Q: What surface of the target does the binder cover?

A: A mostly helical face of a Streptomyces DUF7674 domain-containing protein, with nearby loops, where aromatic and acidic side chains mix. All structures and binding effects here are computed, with none measured.

Q: The target is: MSTPTWWSELLGASQVLAESDREEVREWRNKPDGEDLVVPTERDEDDVPPLTARLGLLAGAFCKNVPAMPSEERRRVLGVLERIMATESHEDRTAVGTGFLEPLLMAWDEGFDLRLIWGELGRESRSFCLALNEFWGVESPDWMRGE

The starting nanobody, numbered sequentially rather than by an antibody scheme, is: QVQLVESGGGPVEAGGSLRLSCAASGRTKYIFYVAWFRQAPGKEREFLSVLPWSSSRPSIADSVKGRFTMSRDPAKITVYLQMNGLKPEDTAVYYCAATWRGGYGLVPSEDFYDDWGQGTQVTVSS

Predicted structure:
């Protein structure tokens, strides 16, 4: 699937994420390591990383920036994710769930303090994370289940 | 696109162990899941295990749980399948596969994977 209609809404929630995505798209198009110069094709909305990979890169940027991110910006990002999880197609919900929410849980496994943002995740987002823990055989702690 | 090359197969006696490797090259940054499958003669491909590319926590199929484990070396673009307690019915060609798509409920489906290695033969003798 090419760039979804909600992509600009997600990037609009955070300048840090928007800048991260621009750099990732630039890298995707140019192939800097060891290749001959590649003249960028004309603007092409389809010349972007695969959607779930693109979302995972944003999730990584999000996790790295959470400690210094203004709480309003953090809530805007999580709010956009929740709107997508609650109102968009099954395909879009699956893409956000496995592309963004799953990497949050992976970061948690690797030391990211997920409690910083858990209370700000919406109900659909939290429900998806609990299902992911079940699938991967991870016991959800009490603070995930208490709400 | 990624290229996947399996290695480490060969003959082994029942009860023995083997460690298979899958070396990935190309646009590996965009891999989401890597999985192991096998195919015995005359059988369909069988899902064995899957690992999210950025994680160290695999999911292992019930049929081999407790005998097989999966891991990845983050310093190298290589995934491993450790096989212990091998039986003659484990004789098969073993394949490494990668996808750039999310969809954890689809991970057992061979159609979910975009890139496949050529396979490595494991032959377990009694």
């Amino acid at each position: 699937m090419s760039t979804p209609t909600w992509w600009s809404e997600l990037l609009g929630a955070s300048q840090v994420l928007a800048e991260s995505d621009r750099e990732e798209v630039r890298e995707w198009r140019n192939k800097p390591d060891g290749e001959d110069l590649v003249v960028p094709t004309e603007r092409d909305e389809d010349d972007v990383p695969p959607l779930t990979a693109r979302l995972g890169l944003l999730a990584g940027a999000f996790c790295k920036n959470v400690p210094a991110m203004p709480s309003e910006e953090r809530r805007r990002v999580l709010g956009v994710l929740e709107r997508i999880m609650a109102t968009e197609s099954h395909e879009d919900r699956t893409a956000v769930g496995t592309g963004f929410l799953e990497p949050l849980l992976m970061a948690w496994d690797e030391g990211f303090d997920l409690r910083l943002i858990w209370g700000e995740l919406g109900r659909e987002s939290r429900s998806f994370c609990l299902a992911l823990n079940e699938f991967w055989g991870v016991e959800s702690p009490d603070w995930m289940r208490g709400e | 696109q990624v290229q996947l090359v399996e290695s480490g197969g060969g003959p082994v006696e029942a009860g023995g162990s083997l460690r298979l490797s899958c070396a990935a090259s190309g646009r590996t940054k965009y891999i989401f899941y890597v999985a192991w499958f096998r195919q015995a003669p005359g059988k369909e491909r069988e899902f064995l295990s899957v690992l999210p590319w950025s994680s160290s926590r695999p999911s292992i199929a019930d049929s081999v749980k407790g005998r097989f484990t999966m891991s990845r070396d983050p310093a190298k673009i290589t995934v491993y399948l450790q096989m212990n307690g091998l039986k003659p019915e484990d004789t098969a060609v073993y394949y490494c596969a990668a996808t750039w798509r999310g969809g954890y409920g689809l991970v057992p489906s061979e159609d979910f994977y975009d890139d496949w290695g050529q396979g490595t033969q494991v032959t377990v003798s009694s």

What does the replacement Arg27Glu, in the binder's CDR1, do to binding?

A: It is predicted to weaken binding. Arginine lies against target Trp28 and hydrogen-bonds to its backbone, while glutamate only grazes target Lys31. Losing that hold apparently outweighs relieving the like-charge pairing with Lys31. Arg27 stays.

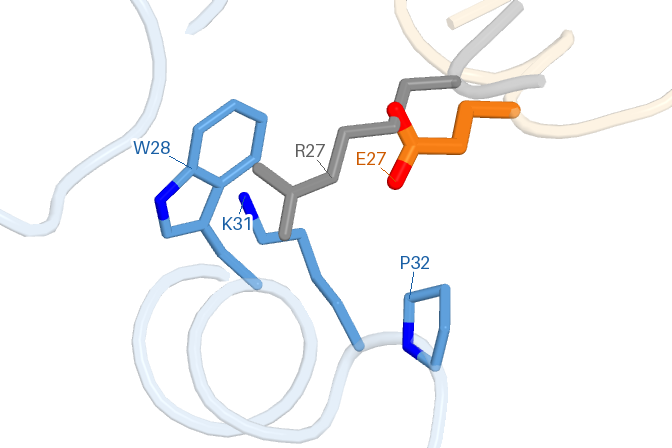
Arg27Glu near target Trp28, Lys31 and Pro32, with the old side chain gray, the new one orange and target residues blue. Throughout, dashed lines are the polar contacts of just the one model drawn; only those that persist from model to model count as bonds in the text.

Q: After Pro58Lys in CDR2, how well does the nanobody bind?

A: Better than before, by prediction. Both residues merely brush target Trp136, but binder Arg57 now packs against Trp136 and hydrogen-bonds to target Asn133, and binder Ser55 bonds to target Asp109. Binder Phe32 loses target Gly99. Removing the rigid proline may let the loop settle. This becomes the working design.

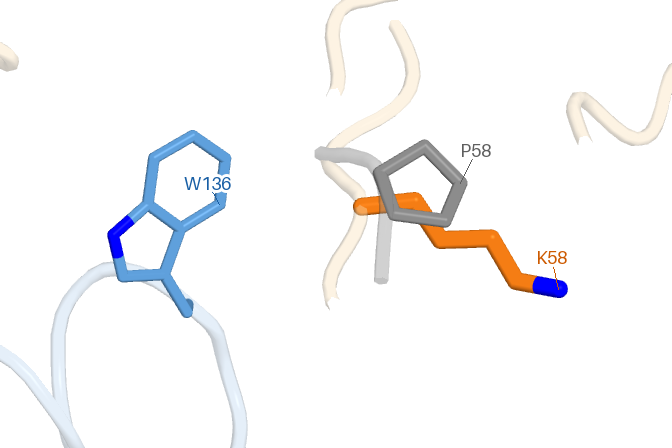
Pro58Lys beside target Trp136.

Q: Is binding impaired by Tyr33Gly in CDR1?

A: No, it is predicted to be preserved. Tyrosine's hydrogen bond to target Glu102 and its packing against Glu102 and Trp136 vanish. Binder Phe32 and the Gly103 backbone pick up Glu102, perhaps compensating. The working design keeps Tyr33.

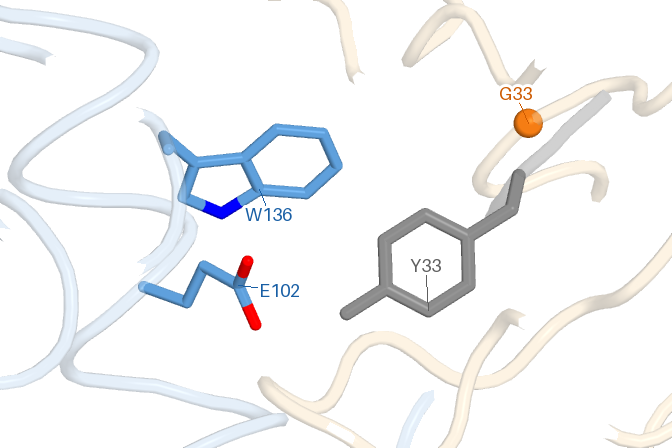
Tyr33Gly with target Glu102 and Trp136.

Q: True or false: Tyr30Asn, also in CDR1, would outperform the working design.

A: False, it is expected to underperform. Tyrosine rests against target Trp28, Pro49 and Leu57, a greasy patch that small, polar asparagine hardly reaches. Binder Arg27 also loses its bond to Trp28. Tyr30 stays.

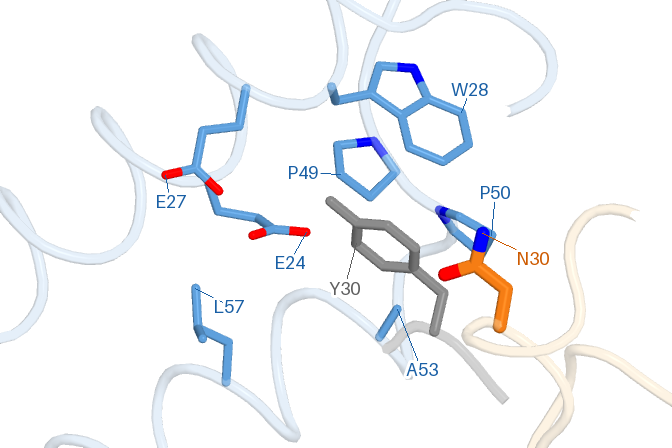
Tyr30Asn among target Trp28, Pro49, Pro50, Ala53 and Leu57.

Q: Is Tyr104Arg, in CDR3, an upgrade or a downgrade?

A: Neither, a predicted sideways move. Tyrosine touches target Thr98, Phe128, Leu132 and Phe135, and arginine keeps only Phe135. The contacts don't explain why this costs so little. Tyr104 remains.

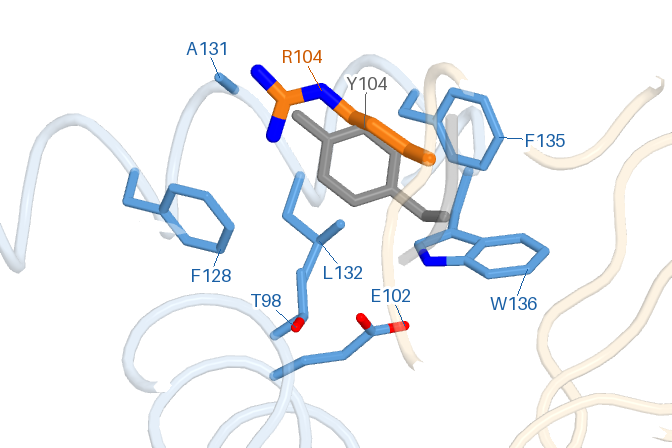
Tyr104Arg near target Thr98, Phe128, Leu132 and Phe135.

Q: In short, what is the expected effect of Arg57Lys in CDR2?

A: No notable change. Lysine gives up arginine's salt bridge to target Asp109 and its contacts with Asn133, Trp136 and Val138, but bonds to the Asp109 backbone. A new bond from the binder's Ser56 backbone to target Glu110 may help offset the losses. Arg57 is kept.

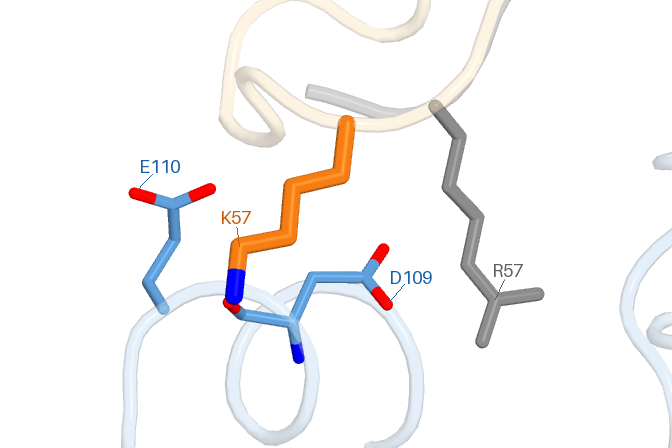
Arg57Lys near target Asp109 and Glu110, with the old binder laid onto the new pose.

Q: What does Trp100Gln, in CDR3, do to binding?

A: Predicted binding holds steady. Glutamine loses tryptophan's contact with target Trp28, keeps Pro50 and adds a backbone hydrogen bond to Thr52, seemingly an even trade. The step is not carried forward.

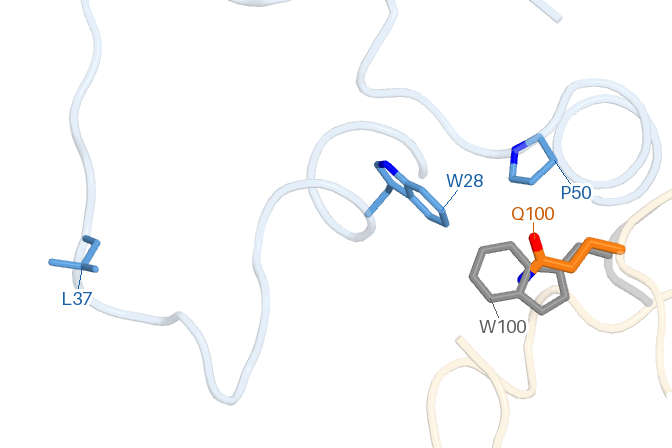
Trp100Gln with target Trp28, Leu37 and Pro50.

Q: How well does the nanobody bind after Ser59Arg in CDR2?

A: Better than before, as modelled. Serine touches only target Trp136. The longer arginine lies against both Phe135 and Trp136 and hydrogen-bonds to the Phe135 backbone, which plausibly accounts for the gain. Arg59 joins the working design.

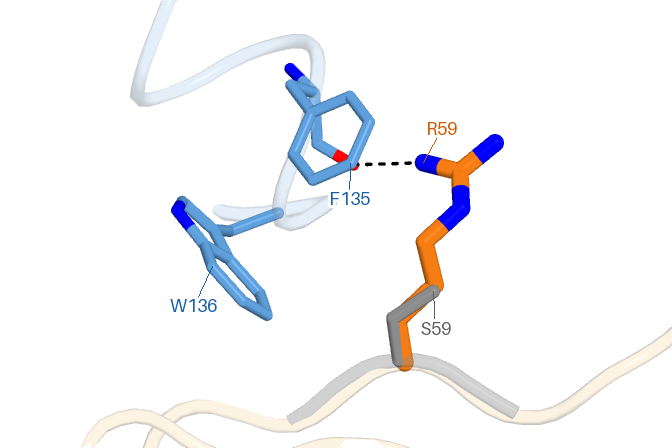
Ser59Arg beside target Phe135 and Trp136.

Q: Does Tyr104Met in CDR3 impair binding?

A: No, computed binding is preserved. Methionine loses target Thr98 but still meets Phe128, Leu132 and Phe135, as suits a flexible, nonpolar chain. Since arginine also ties, the ring seems dispensable here. Tyr104 stays.

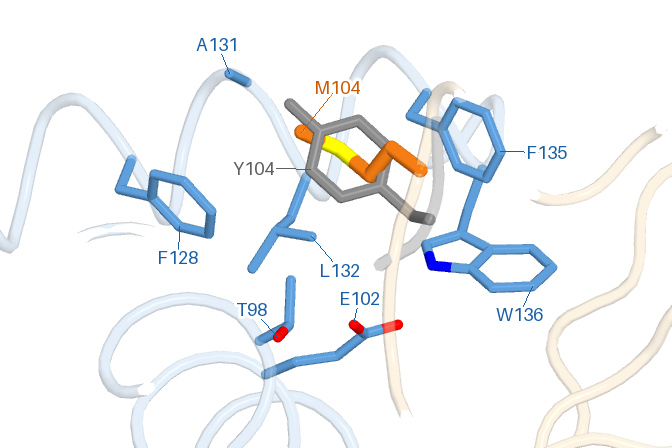
Tyr104Met near target Thr98, Phe128, Leu132 and Phe135.

Q: True or false: Ser55Arg, in CDR2, would beat the working design.

A: False, it is predicted to do worse. Both residues touch target Met106, but arginine loses serine's hydrogen bond to Asp109 and forms no salt bridge in return. Its bulk may fit poorly here. Ser55 remains.

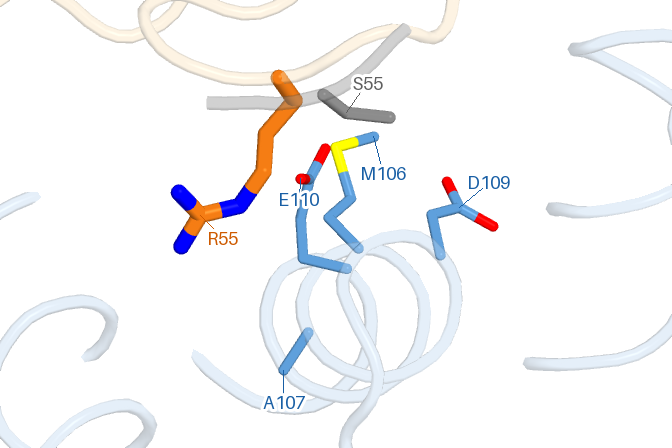
Ser55Arg with target Met106, Asp109 and Glu110.

Q: Upgrade or downgrade for the neighbouring Ser54Ile?

A: Neither, according to the prediction. Serine skims target Met106 and Glu110, and isoleucine skims only Met106, so the added hydrophobic bulk finds little to cover. Ser54 is kept.

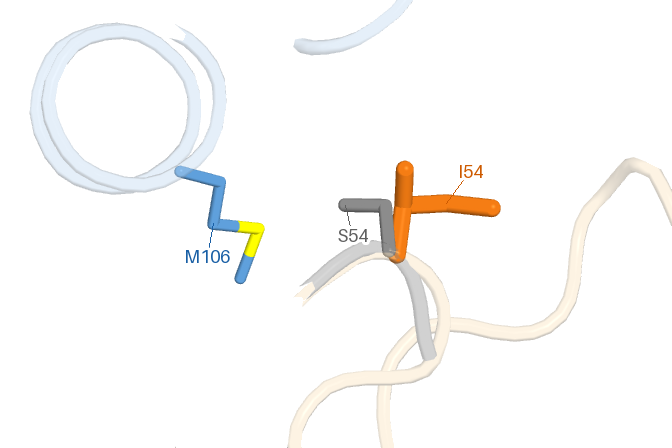
Ser54Ile beside target Met106.

Q: What effect is expected from Phe32His in CDR1?

A: It is expected to enhance binding. Phenylalanine packs against target Thr98 and Pro103. Histidine sits against Thr52 and Thr98 and hydrogen-bonds to Glu102, so a polar ring seems to suit these polar neighbours. Elsewhere, the binder's Gly103 backbone bonds to Thr98 and Arg27 reaches target Asp33, while Ser55 loses its bond to Asp109. His32 enters the working design.

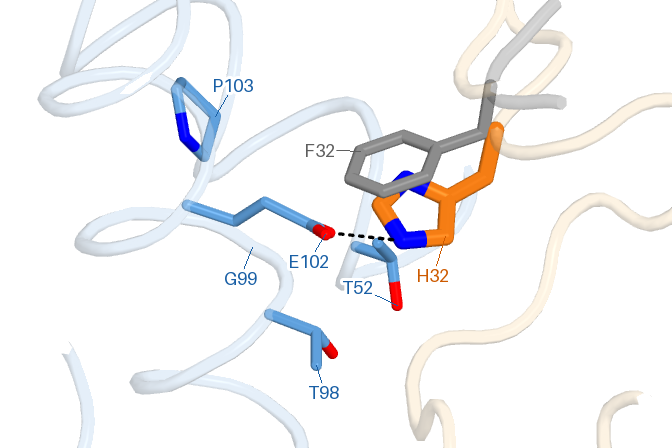
Phe32His among target Thr52, Thr98, Glu102 and Pro103.

Q: What does Ser55Ala in CDR2 do to binding?

A: Nothing notable is predicted. Serine's bond to target Asp109 is already gone, and alanine keeps the Met106 contact. Set beside the arginine result, this suggests small size matters more than the hydroxyl. Ser55 stays.

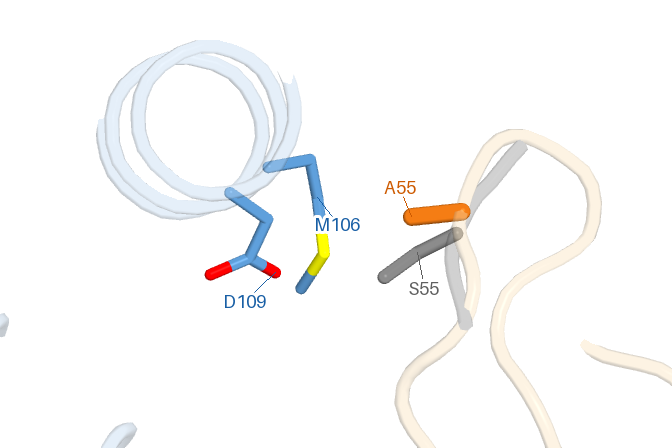
Ser55Ala near target Met106 and Asp109.

Q: After Lys58Val in CDR2, how well does the nanobody bind?

A: About as well as before, by prediction. Valine, like lysine, scarcely touches target Trp136. That fits the earlier gain coming from proline's removal rather than lysine's charge. Lys58 remains.

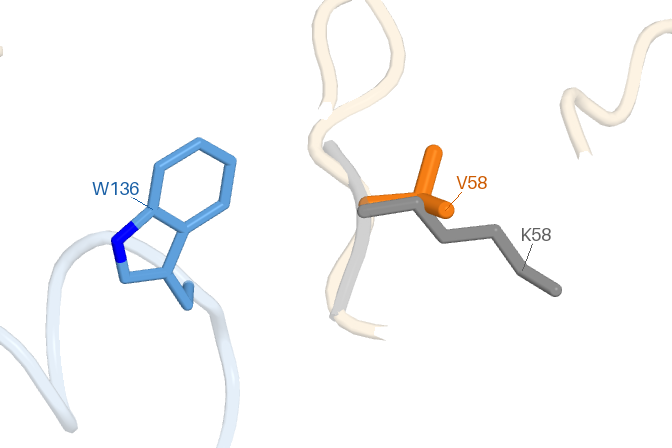
Lys58Val beside target Trp136.

Q: Is binding impaired by Gly102Asp in CDR3?

A: No, it is modelled as intact. Aspartate keeps glycine's backbone bond to target Thr52 and adds packing against Thr52, Thr94 and Ala95. The cost of partly burying a charge may cancel that benefit. The binder keeps Gly102.

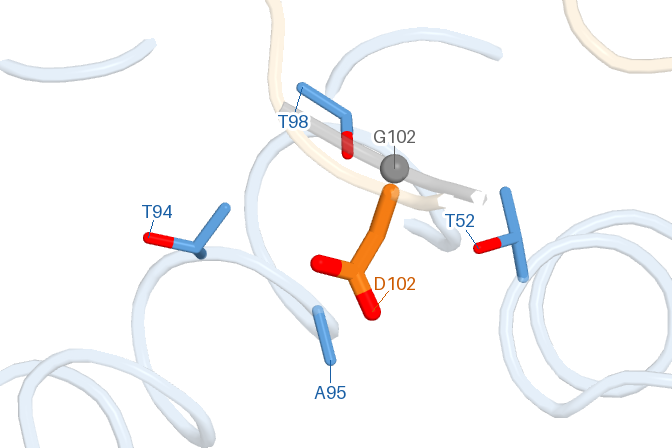
Gly102Asp with target Thr52, Thr94, Ala95 and Thr98.

Q: True or false: Arg101Gln, in CDR3, would outperform the working design.

A: False, the two are predicted to tie. Either side chain only grazes target Thr52, so the charge appears to contribute little. Arg101 stays.

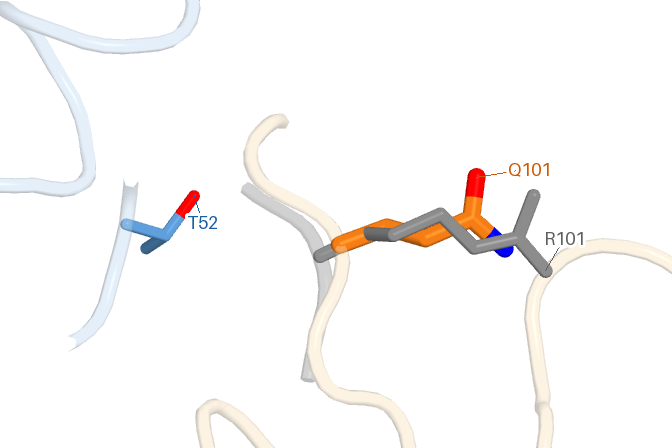
Arg101Gln beside target Thr52.

Q: Is Leu51Thr, in CDR2, an upgrade or a downgrade?

A: A sideways move in the prediction. Leucine and threonine both make only glancing contact with target Trp136, leaving little to gain or lose. Leu51 is kept.

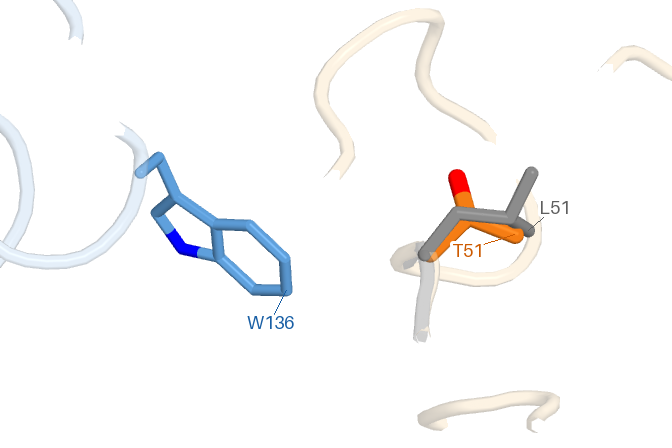
Leu51Thr beside target Trp136.

Q: Which design comes out best overall?

A: The one carrying Phe32His, Pro58Lys and Ser59Arg. It is predicted to bind far better than the start, with a confidently modelled interface.

Its sequence is: QVQLVESGGGPVEAGGSLRLSCAASGRTKYIHYVAWFRQAPGKEREFLSVLPWSSSRKRIADSVKGRFTMSRDPAKITVYLQMNGLKPEDTAVYYCAATWRGGYGLVPSEDFYDDWGQGTQVTVSS

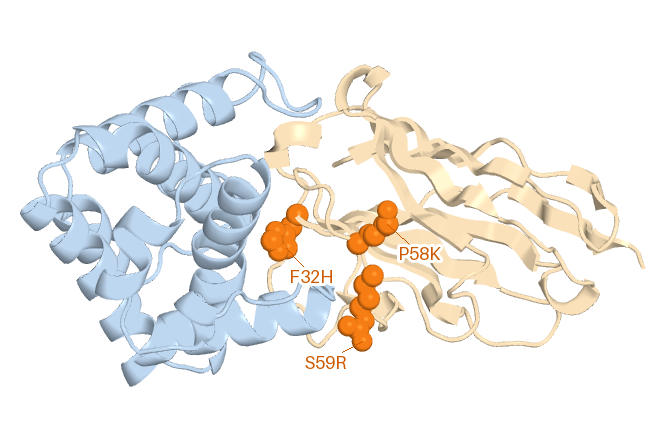
The final complex, with the target pale blue, the binder pale orange and side chains that differ from the start as orange spheres.

Q: What does this target want from a binder?

A: In CDR1, the predictions favor arginine at 27 and a large aromatic at 30, both against target Trp28, plus a hydrogen-bonding ring at 32 facing target Glu102. Binder Lys29 pairs with target Glu24 and Glu27, though no step tests it.

In CDR2, they favor a small residue at 55 against target Met106, lysine or valine rather than proline at 58, and arginine at 59 reaching target Phe135 and Trp136. Arginine or lysine serves at 57, beside target Asp109.

CDR3 contributes backbone bonds to target Thr52 and Thr98 and covers the patch around Phe135, while tolerating the replacements tried at 100, 101, 102 and 104. Binder positions 33, 51 and 54 also accept the single changes tried.

The predictions argue against glutamate at 27, asparagine at 30, arginine at 55 and proline at 58.